# Substitutions in a minibinder against a DUF429 protein

The target is a DUF429 domain-containing protein from Halobacteria.

Target sequence: MTAVGVDWASGCWVVVVHEGDDVAITTEPAMLNVWREHGRAADAVLVDVPVGLPETASRACDRAAASLLGERHSSVFDVPCRAAVEADDYEVARAENGGRLGSQSWGLVPRIREVDCFLDARPEAEAQVFESHPEVCYAAFAARVDADDPGSKRETEGLDARLAILDAVDEGFGERIRGFVEDRRADPQWHHRIQSGRLDDVLDAAVLALTAKEGSFGVLPADRDADDRQVIVYPGDGA

Starting binder sequence: MSEDSKFLIRLMKSFSEEHPDKASEMSKVADSAEDDLEFEDTNELSEESRDALLAFLAQHVDQMSPSMIKKFMKFDAANE

Predicted complex (target, then binder):
């Protein structure tokens, strides 16, 4: 069982690979590299990037994710429609998106476009590559292990709570994530985002890898057809 | 020269023109590959030239236009 979690860390994709008891953490420059080096052989690859783009309306999966997160619903951003993602500039993209395109959503477009173009070129990858949401995954795992909601990852306590959730689900996993970041602090061999000690970037990829390891997923929204591309996967209740 | 080799060279040069801060390194790689094809009377890029061009482009995907990303990803998939 090879499970892969992937998150964009401002200039690189952070990749966590879970294979049996082995954990590897690395970076790749592009999604094509993630696929060639890690994803092709994996049983599941979870990405923190929308993959099922809407034509004109907001996605039901985003509303379901926001509802699940409650007070932390602001971590779920609106996903632009396909025409907006394919546009050359902000003004065209905003017009294509019905005049509603904020700076946070526009900031996501390059990553959404990269992954969308990757999947268009490699449709076979759709059997292995799934959209997930790290905060939804942390909330689900916290509920499973009877932990409190981890709170904001902008606070040290929230980062520690996420590490503790990883440890509670998979013994020693949170310790390995912290150790990776600390061991590479100020190490010029590694991408700047890693050597600067950005634990939050690695935590997002880590929970996606742990979710991928489950082998079966809960799906948001729960009442959608499994063939619908506009879904978010997350840890199920041991299904 | 194959259409795939011509396409890759044009894509590299187009990216270099849009990003002058990276033009020196990109131009050297692109010119060398173009020289290989024109001077050597070959129909294909050398494996080394192709890999260097692909590696450079992969590191700059976050700076590509929508049409450029689409073309690059399709080219990469076709040449796996």
């Amino acid at each position: 069982m090879t499970a892969v979690g992937v998150d964009w860390a401002s200039g690189c994709w952070v990749v966590v690979v879970h294979e049996g008891d082995d954990v590897a953490i690395t970076t790749e420059p592009a999604m094509l590299n993630v696929w060639r080096e890690h994803g092709r052989a994996a049983d599941a690859v979870l990405v923190d990037v929308p993959v099922g783009l809407p034509e004109t309306a907001s996605r039901a999966c985003d509303r379901a994710a926001a509802s699940l997160l409650g007070e932390r619903h602001s971590s779920v951003f609106d996903v632009p429609c396909r025409a907006a993602v394919e546009a050359d500039d902000y003004e065209v993209a905003r017009a294509e998106n019905g005049g509603r395109l904020g700076s946070q959503s526009w900031g996501l477009v390059p990553r959404i476009r990269e992954v969308d173009c990757f999947l268009d070129a490699r449709p076979e990858a759709e059997a292995q590559v799934f959209e997930s949401h790290p905060e939804v995954c942390y909330a689900a795992f916290a509920a499973r292990v009877d932990a409190d909601d981890p709170g904001s990852k902008r606070e040290t306590e929230g980062l520690d709570a996420r590490l503790a959730i990883l440890d509670a689900v998979d013994e020693g996993f949170g310790e390995r994530i912290r150790g990776f970041v600390e061991d590479r602090r100020a190490d010029p061999q590694w991408h700047h985002r890693i050597q600067s000690g950005r634990l939050d970037d690695v935590l997002d990829a880590a929970v996606l890898a742990l979710t991928a390891k489950e082998g079966s997923f809960g799906v948001l929204p729960a009442d959608r057809d499994a063939d619908d591309r506009q879904v978010i996967v997350y840890p199920g209740d041991g299904a | 020269m194959s259409e795939d080799s011509k396409f890759l060279i044009r894509l590299m040069k187009s990216f270099s023109e849009e990003h002058p801060d990276k033009a020196s390194e990109m131009s050297k790689v692109a010119d060398s590959a173009e020289d290989d094809l024109e001077f050597e009377d070959t129909n294909e890029l050398s494996e080394e030239s192709r890999d260097a061009l692909l590696a450079f482009l992969a590191q700059h995907v976050d700076q590509m236009s929508p049409s450029m990303i689409k073309k690059f990803m399709k080219f990469d998939a076709a040449n796996e």

All structures and binding outcomes here are computed predictions, and none has been measured.

## Design 1: proline 66 to aspartate, lysine 70 to arginine

Problem: Do these binder substitutions do anything to predicted binding?

Solution: Yes, they weaken it greatly. Binder Pro66 originally rests against target Glu86 and Arg113, while Lys70 only grazes target Cys117 and Asp120. The variant cannot be placed reliably. Aspartate may be repelled by Glu86, but neither substitution is tested alone. The starting sequence remains the working design.

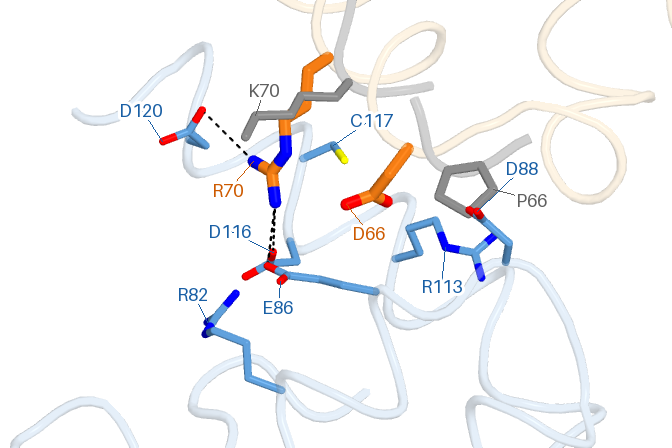
Proline 66 to aspartate and lysine 70 to arginine, with old side chains gray, new ones orange, and target residues including Glu86, Arg113 and Asp120 blue. Each close-up shows one of several predicted models, with close polar atoms joined by dashes; the text goes by what most predictions agree on, which may be fewer bonds.

## Design 2: valine 61 to glutamine

Problem: True or false: the Gln61 variant is predicted to outperform the working design.

Solution: False, it falls far short. Binder Val61 contacts target Ala30 and Glu114. Glutamine hydrogen-bonds to Glu114 but leaves Ala30, suggesting that nonpolar contact matters here. New salt bridges from binder Asp62 and Lys70 to target Arg111 and Glu86 do not compensate.

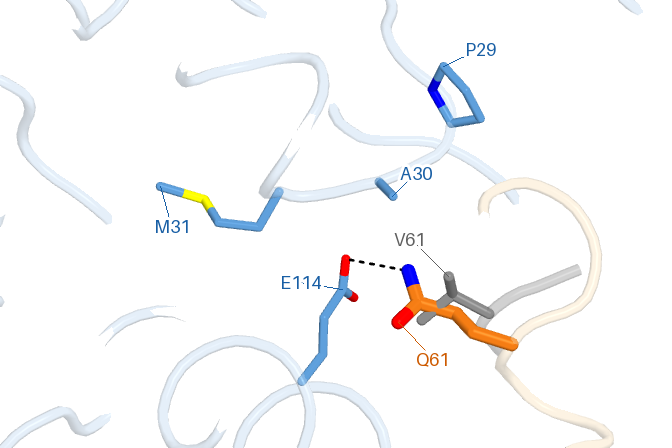
Valine 61 to glutamine, beside target Ala30 and Glu114.

## Design 3: methionine 64 to tyrosine, proline 66 to arginine

Problem: Could you say whether the binder is expected to attach better after these substitutions?

Solution: No, it is expected to attach far less well. Binder Met64, in a loop, only brushes target Arg113, which Pro66 also contacts. No dependable complex emerges. Arginine could crowd or repel Arg113, though the bulky tyrosine may contribute.

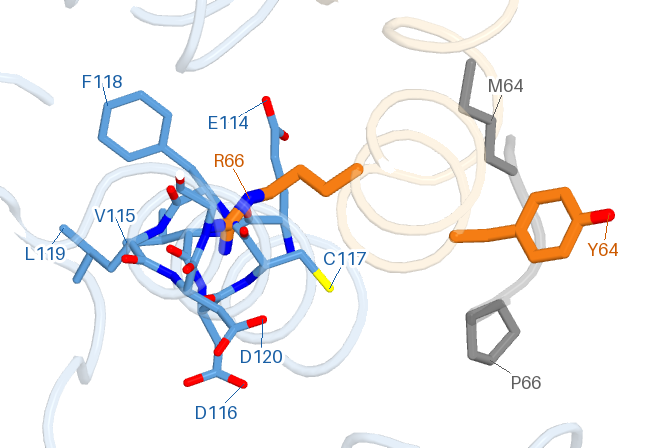
Methionine 64 to tyrosine and proline 66 to arginine, overlaid on the earlier pose, with target residues Glu114 through Ala121.

## Design 4: aspartate 31 to serine, valine 61 to isoleucine

Problem: Suppose someone swaps in Ser31 and Ile61. Is that a predicted upgrade?

Solution: No, more of a wash. Binder position 31 makes no lasting contact either way. Ile61 keeps target Glu114 and loses Ala30, while binder Asp62 gains a salt bridge to target Arg111. Glutamine also loses Ala30, so its polarity may be the greater problem. Neither substitution is kept.

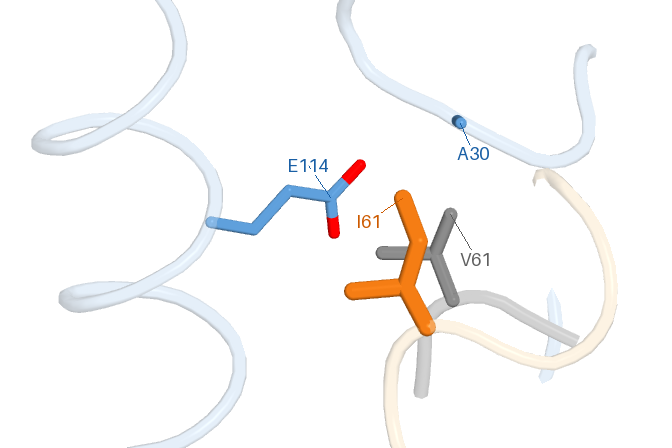
Valine 61 to isoleucine, near target Ala30 and Glu114.

## Design 5: isoleucine 69 to leucine

Problem: Does this substitution affect modelled binding at all?

Solution: Yes, it strengthens it, and Leu69 joins the working design. Both side chains reach from binder helix 5 to target Arg113 and Cys117. Leucine branches farther from the backbone and generally suits helices better, which may improve the fit. Binder Lys70 also gains a salt bridge to target Glu86.

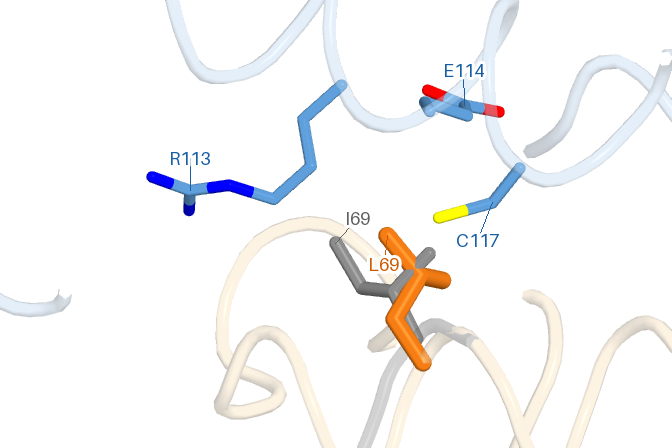
Isoleucine 69 to leucine, with target Arg113, Glu114 and Cys117.

## Design 6: leucine 69 to valine, aspartate 76 to glutamine

Problem: True or false: this variant beats the working design in predicted binding.

Solution: False, it underperforms. The shorter Val69 still meets target Arg113 and Cys117. Binder Gln76 keeps target Leu32 but loses aspartate's salt bridges to Arg36 and Arg122 and a backbone hydrogen bond with Arg36. Binder Lys70 and Lys74 lose their salt bridges too. Either substitution could be responsible.

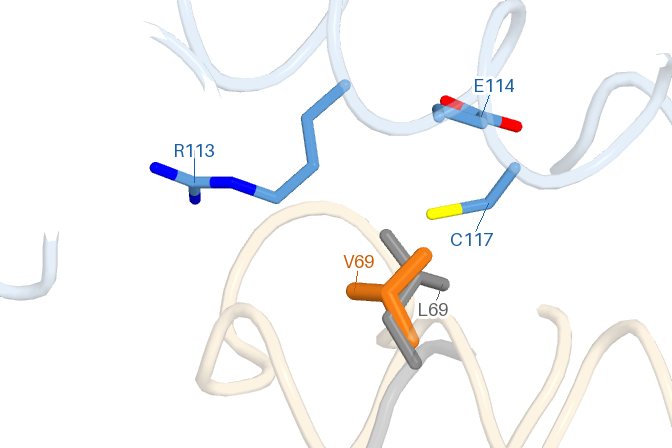
Leucine 69 to valine, with target Arg113, Glu114 and Cys117.

## Design 7: alanine 58 to phenylalanine, proline 66 to lysine

Problem: With Phe58 and Lys66, does the modelled binder attach better than before?

Solution: No, much less well. Binder Ala58 lies lightly against target Pro29, Ala30, Leu32 and Asn33, and Pro66 meets target Glu86, Asp88 and Arg113. The variant has no trustworthy placement. Charged replacements for Pro66 repeatedly accompany this result, suggesting they fit poorly, although each comes with another substitution.

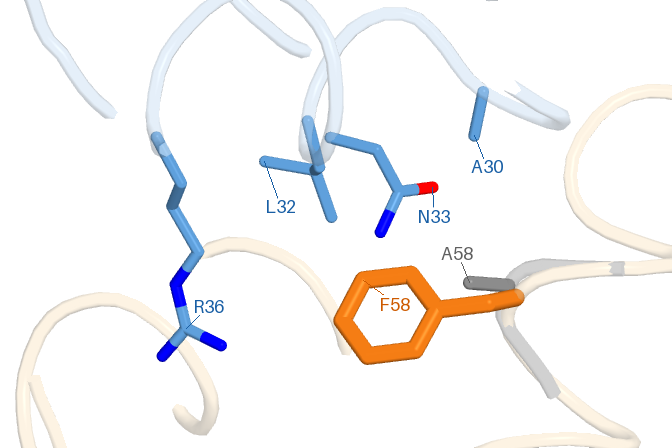
Alanine 58 to phenylalanine, near target Ala30, Leu32, Asn33 and Arg36.

## Design 8: aspartate 51 to glutamine, alanine 58 to tryptophan

Problem: Suppose Gln51 and Trp58 go in. Would predicted binding get an upgrade?

Solution: Yes, an upgrade, and both enter the working design. On binder helix 4, Trp58 settles against target Pro29, Leu32 and Asn33, which alanine hardly reaches. Position 51 has no stable contact before or after. The broad ring may bury more surface, but its effect cannot be separated from removing Asp51's charge.

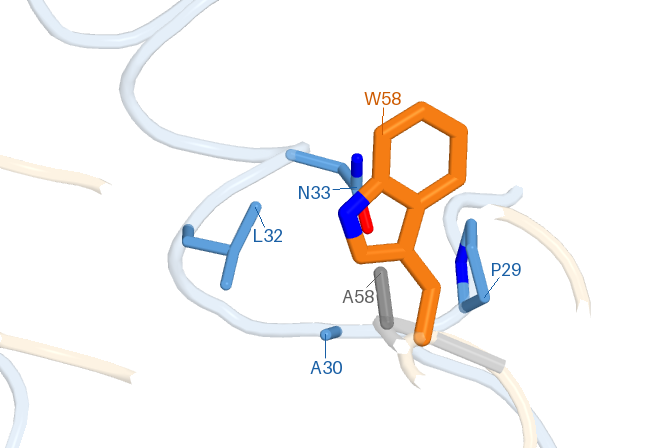
Alanine 58 to tryptophan, beside target Pro29, Ala30, Leu32 and Asn33.

## Design 9: methionine 73 to isoleucine, glutamate 80 to aspartate

Problem: Does this pair make any difference to computed binding?

Solution: Yes, it weakens it sharply. Binder Met73 spans target Leu32, Cys117 and Phe118, while Glu80 forms salt bridges with target Arg40 and Arg122. The new contacts are too uncertain to read. Branched isoleucine may fit that hydrophobic patch less well than flexible methionine, and aspartate shortens the acid's reach.

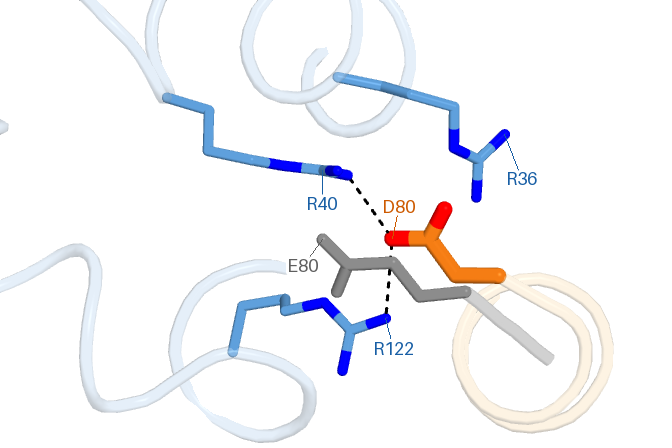
Glutamate 80 to aspartate, with target Arg36, Arg40 and Arg122.

## Design 10: leucine 69 to valine, aspartate 76 to asparagine

Problem: True or false: Val69 with Asn76 is expected to outperform the working design.

Solution: False, it does far worse, with no reliable bound arrangement. Beforehand, binder Leu69 contacts target Arg113, Glu114 and Cys117, and Asp76 pairs with target Arg36 and Arg122. Shrinking one side chain while neutralizing the other may loosen two parts of helix 5 at once.

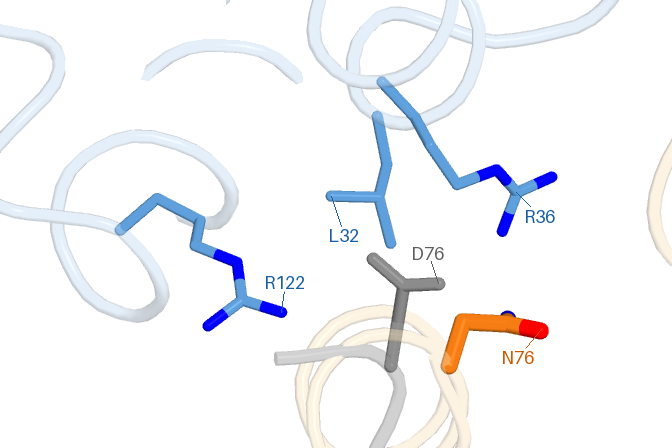
Aspartate 76 to asparagine, with target Leu32, Arg36 and Arg122.

## Design 11: phenylalanine 72 to valine

Problem: Can you tell whether Val72 is predicted to make the binder attach better?

Solution: No, the modelled binder attaches less well. Binder Phe72 leans on target Leu32, whereas valine holds no steady contact. Binder Trp58 also slips from target Leu32 and Asn33 toward Ala30. This single substitution suggests that position 72 needs enough bulk to reach Leu32.

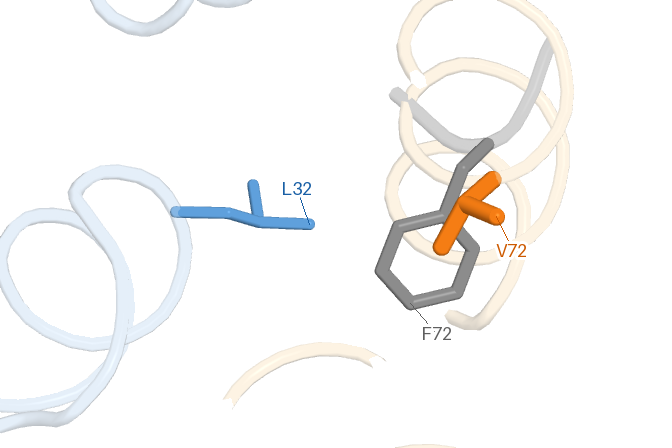
Phenylalanine 72 to valine, beside target Leu32.

## Design 12: phenylalanine 7 to leucine, lysine 74 to glutamate

Problem: Suppose the binder takes Leu7 and Glu74. Is that a computed upgrade?

Solution: No, it is a wash, and neither is retained. Binder position 7 has no persistent target contact. Lys74 only skims target Asp120 and Ala121 in this working design, and glutamate puts a like charge near Asp120. The position may be peripheral enough to tolerate this, or a new backbone hydrogen bond between binder Asp76 and target Arg122 may compensate.

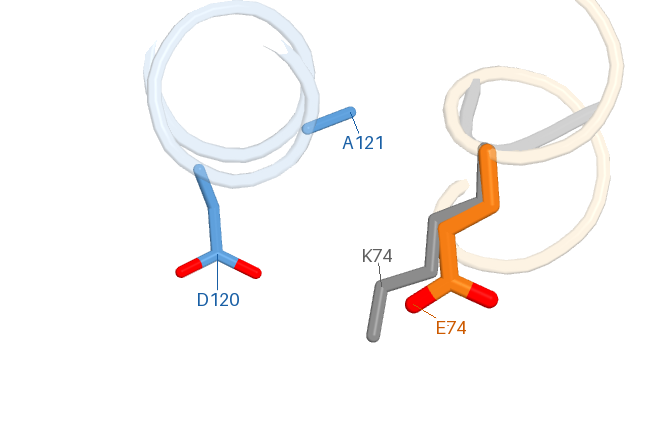
Lysine 74 to glutamate, near target Asp120 and Ala121.

## Design 13: threonine 42 to leucine, tryptophan 58 to alanine

Problem: Do these substitutions alter predicted binding?

Solution: Yes, they strengthen it, and both carry forward. Binder Ala58 retains target Leu32 but gives up tryptophan's contacts with Pro29 and Asn33. Position 42, in binder helix 3, makes no steady contact in either form. The contacts do not explain the gain. Leucine might stabilize the binder's fold, and tryptophan appears dispensable in this setting.

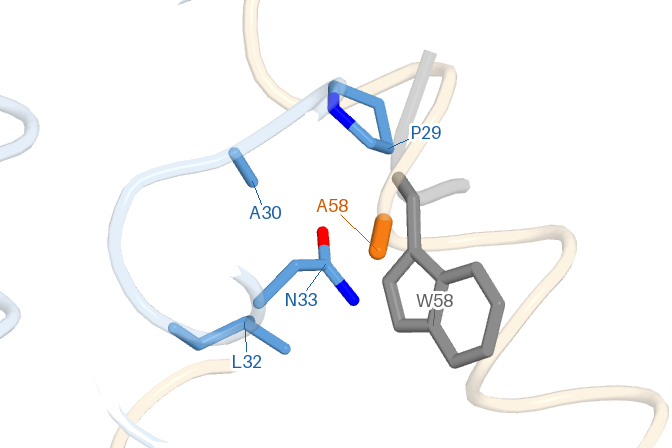
Tryptophan 58 to alanine, with target Pro29, Ala30, Leu32 and Asn33.

## Design 14: aspartate 76 to asparagine, glutamate 80 to aspartate

Problem: True or false: this pair is predicted to surpass the working design.

Solution: False, the two roughly tie, so the working design stands. Binder Asn76 keeps target Leu32 but loses the salt bridge to Arg36. Asp80, like glutamate, pairs with target Arg36, Arg40 and Arg122. This tolerance points toward Ile73 and Val69 as the liabilities in designs 9 and 10, although the surrounding sequence differs.

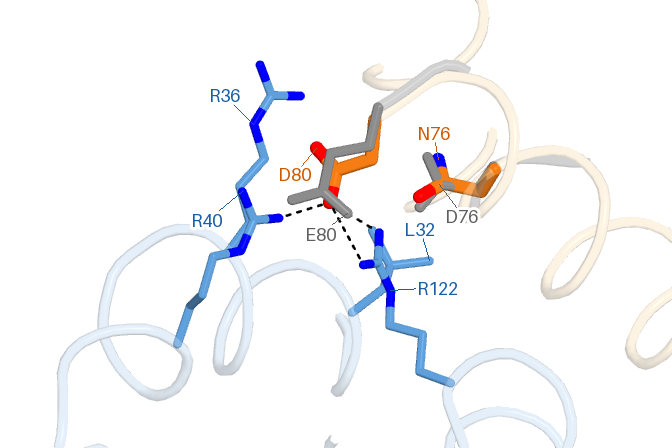
Aspartate 76 to asparagine and glutamate 80 to aspartate, with target Leu32, Arg36, Arg40 and Arg122.

## Design 15: glutamine 59 to tryptophan, aspartate 76 to tyrosine

Problem: Would you expect the modelled binder to attach better with Trp59 and Tyr76?

Solution: No, it is predicted to attach less well. Binder Trp59 keeps target Pro29 and adds Cys12 and Arg193. Tyr76 trades the salt bridge with target Arg36 for a hydrogen bond to Asn33. Binder Ala58 and Ala77 lose target Leu32 and Ala121 respectively, so the larger rings may displace their neighbours.

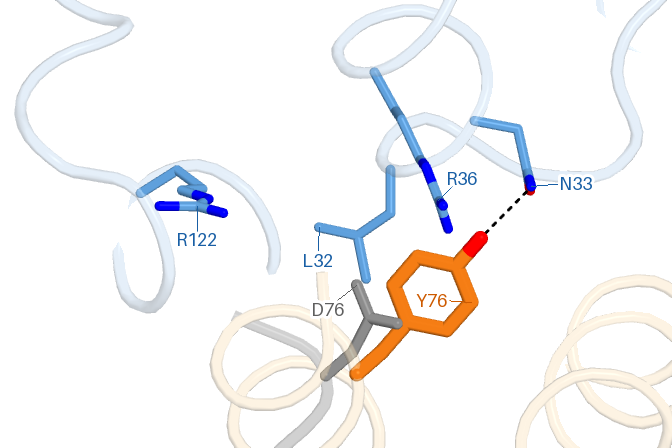
Aspartate 76 to tyrosine, with target Leu32, Asn33, Arg36 and Arg122.

## Design 16: proline 66 to isoleucine, leucine 69 to methionine

Problem: Suppose someone introduces Ile66 and Met69. Is an upgrade predicted?

Solution: No, the result is about even, and neither is adopted. Binder Ile66 keeps target Glu86 and Arg113 but loses Asp88. Met69 keeps target Arg113 and Cys117 and adds Glu114. Proline itself therefore seems unnecessary, at least in this nonpolar pairing.

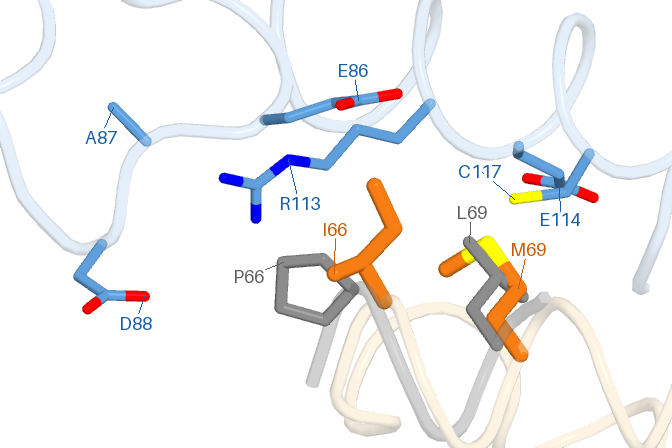
Proline 66 to isoleucine and leucine 69 to methionine, near target Glu86, Asp88, Arg113 and Cys117.

## Design 17: valine 61 to leucine, aspartate 62 to histidine

Problem: Does this pair do anything to computed binding?

Solution: Yes, it weakens it. Binder Leu61 retains target Ala30 and adds Glu114. His62 stays against target Trp8 but replaces aspartate's salt bridge to Arg111 with a hydrogen bond. Losing that charge pair is a plausible cause, though leucine's extra bulk could also matter.

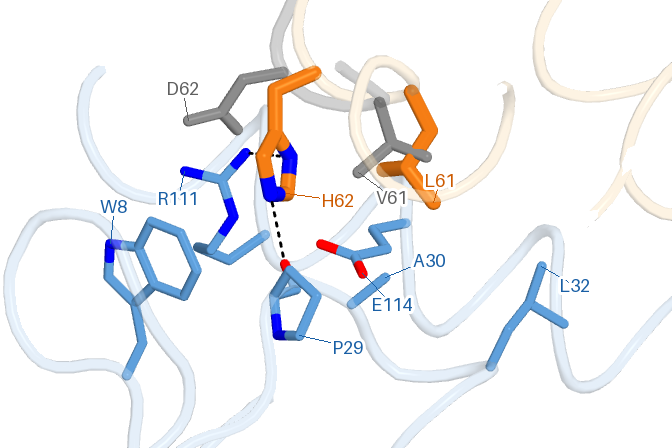
Valine 61 to leucine and aspartate 62 to histidine, near target Trp8, Ala30, Arg111 and Glu114.

## Design 18: leucine 69 to glutamate, alanine 77 to serine

Problem: True or false: this variant outdoes the working design in predicted binding.

Solution: False, it trails by a wide margin. Where binder Leu69 lies against target Arg113 and Cys117, glutamate gains a salt bridge to Arg113 but brings its charge close to Glu114. Binder Ser77 keeps target Ala121 and Arg122 and adds a hydrogen bond to Ala121's backbone. Repulsion and the cost of burying an acid probably outweigh these gains, and binder Pro66 also loses target Glu86 and Asp88.

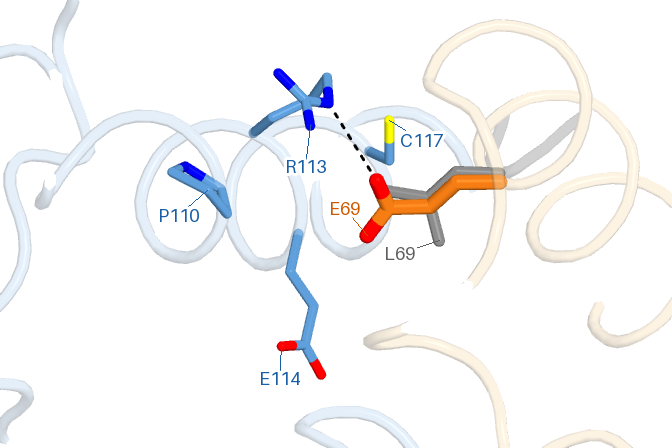
Leucine 69 to glutamate, with target Pro110, Arg113, Glu114 and Cys117.

## What the predictions favor for this target

Design 13 is the best overall, with far better predicted binding than the start. It carries threonine 42 to leucine, aspartate 51 to glutamine and isoleucine 69 to leucine. Only the last is tested alone or steadily touches the target.

Final sequence: MSEDSKFLIRLMKSFSEEHPDKASEMSKVADSAEDDLEFEDLNELSEESRQALLAFLAQHVDQMSPSMLKKFMKFDAANE

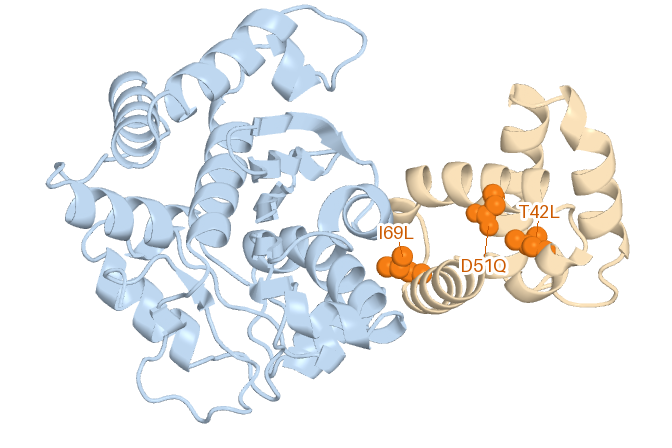
The final complex, with the target pale blue, the binder pale orange and side chains that differ from the start as orange spheres.

The predictions favor a hydrophobic face on binder helix 5: leucine at 69 against target Arg113 and Cys117, a large side chain such as phenylalanine at 72 against target Leu32, and probably methionine at 73 across target Leu32, Cys117 and Phe118. Binder position 61 suits valine or isoleucine, and 66 suits proline or, alongside Met69, isoleucine.

Around this face, binder acids meet target arginines: Asp62 with Arg111, Asp76 with Arg36, and Glu80 with Arg36, Arg40 and Arg122. Asparagine at 76 is tolerated together with aspartate at 80.

The predictions disfavor glutamine at binder position 61 and valine at 72. Paired substitutions also argue, less directly, against charge at 66, valine or glutamate at 69, and isoleucine at 73. An added hydrogen bond or salt bridge does not appear to repay the loss of a well-fitting nonpolar side chain.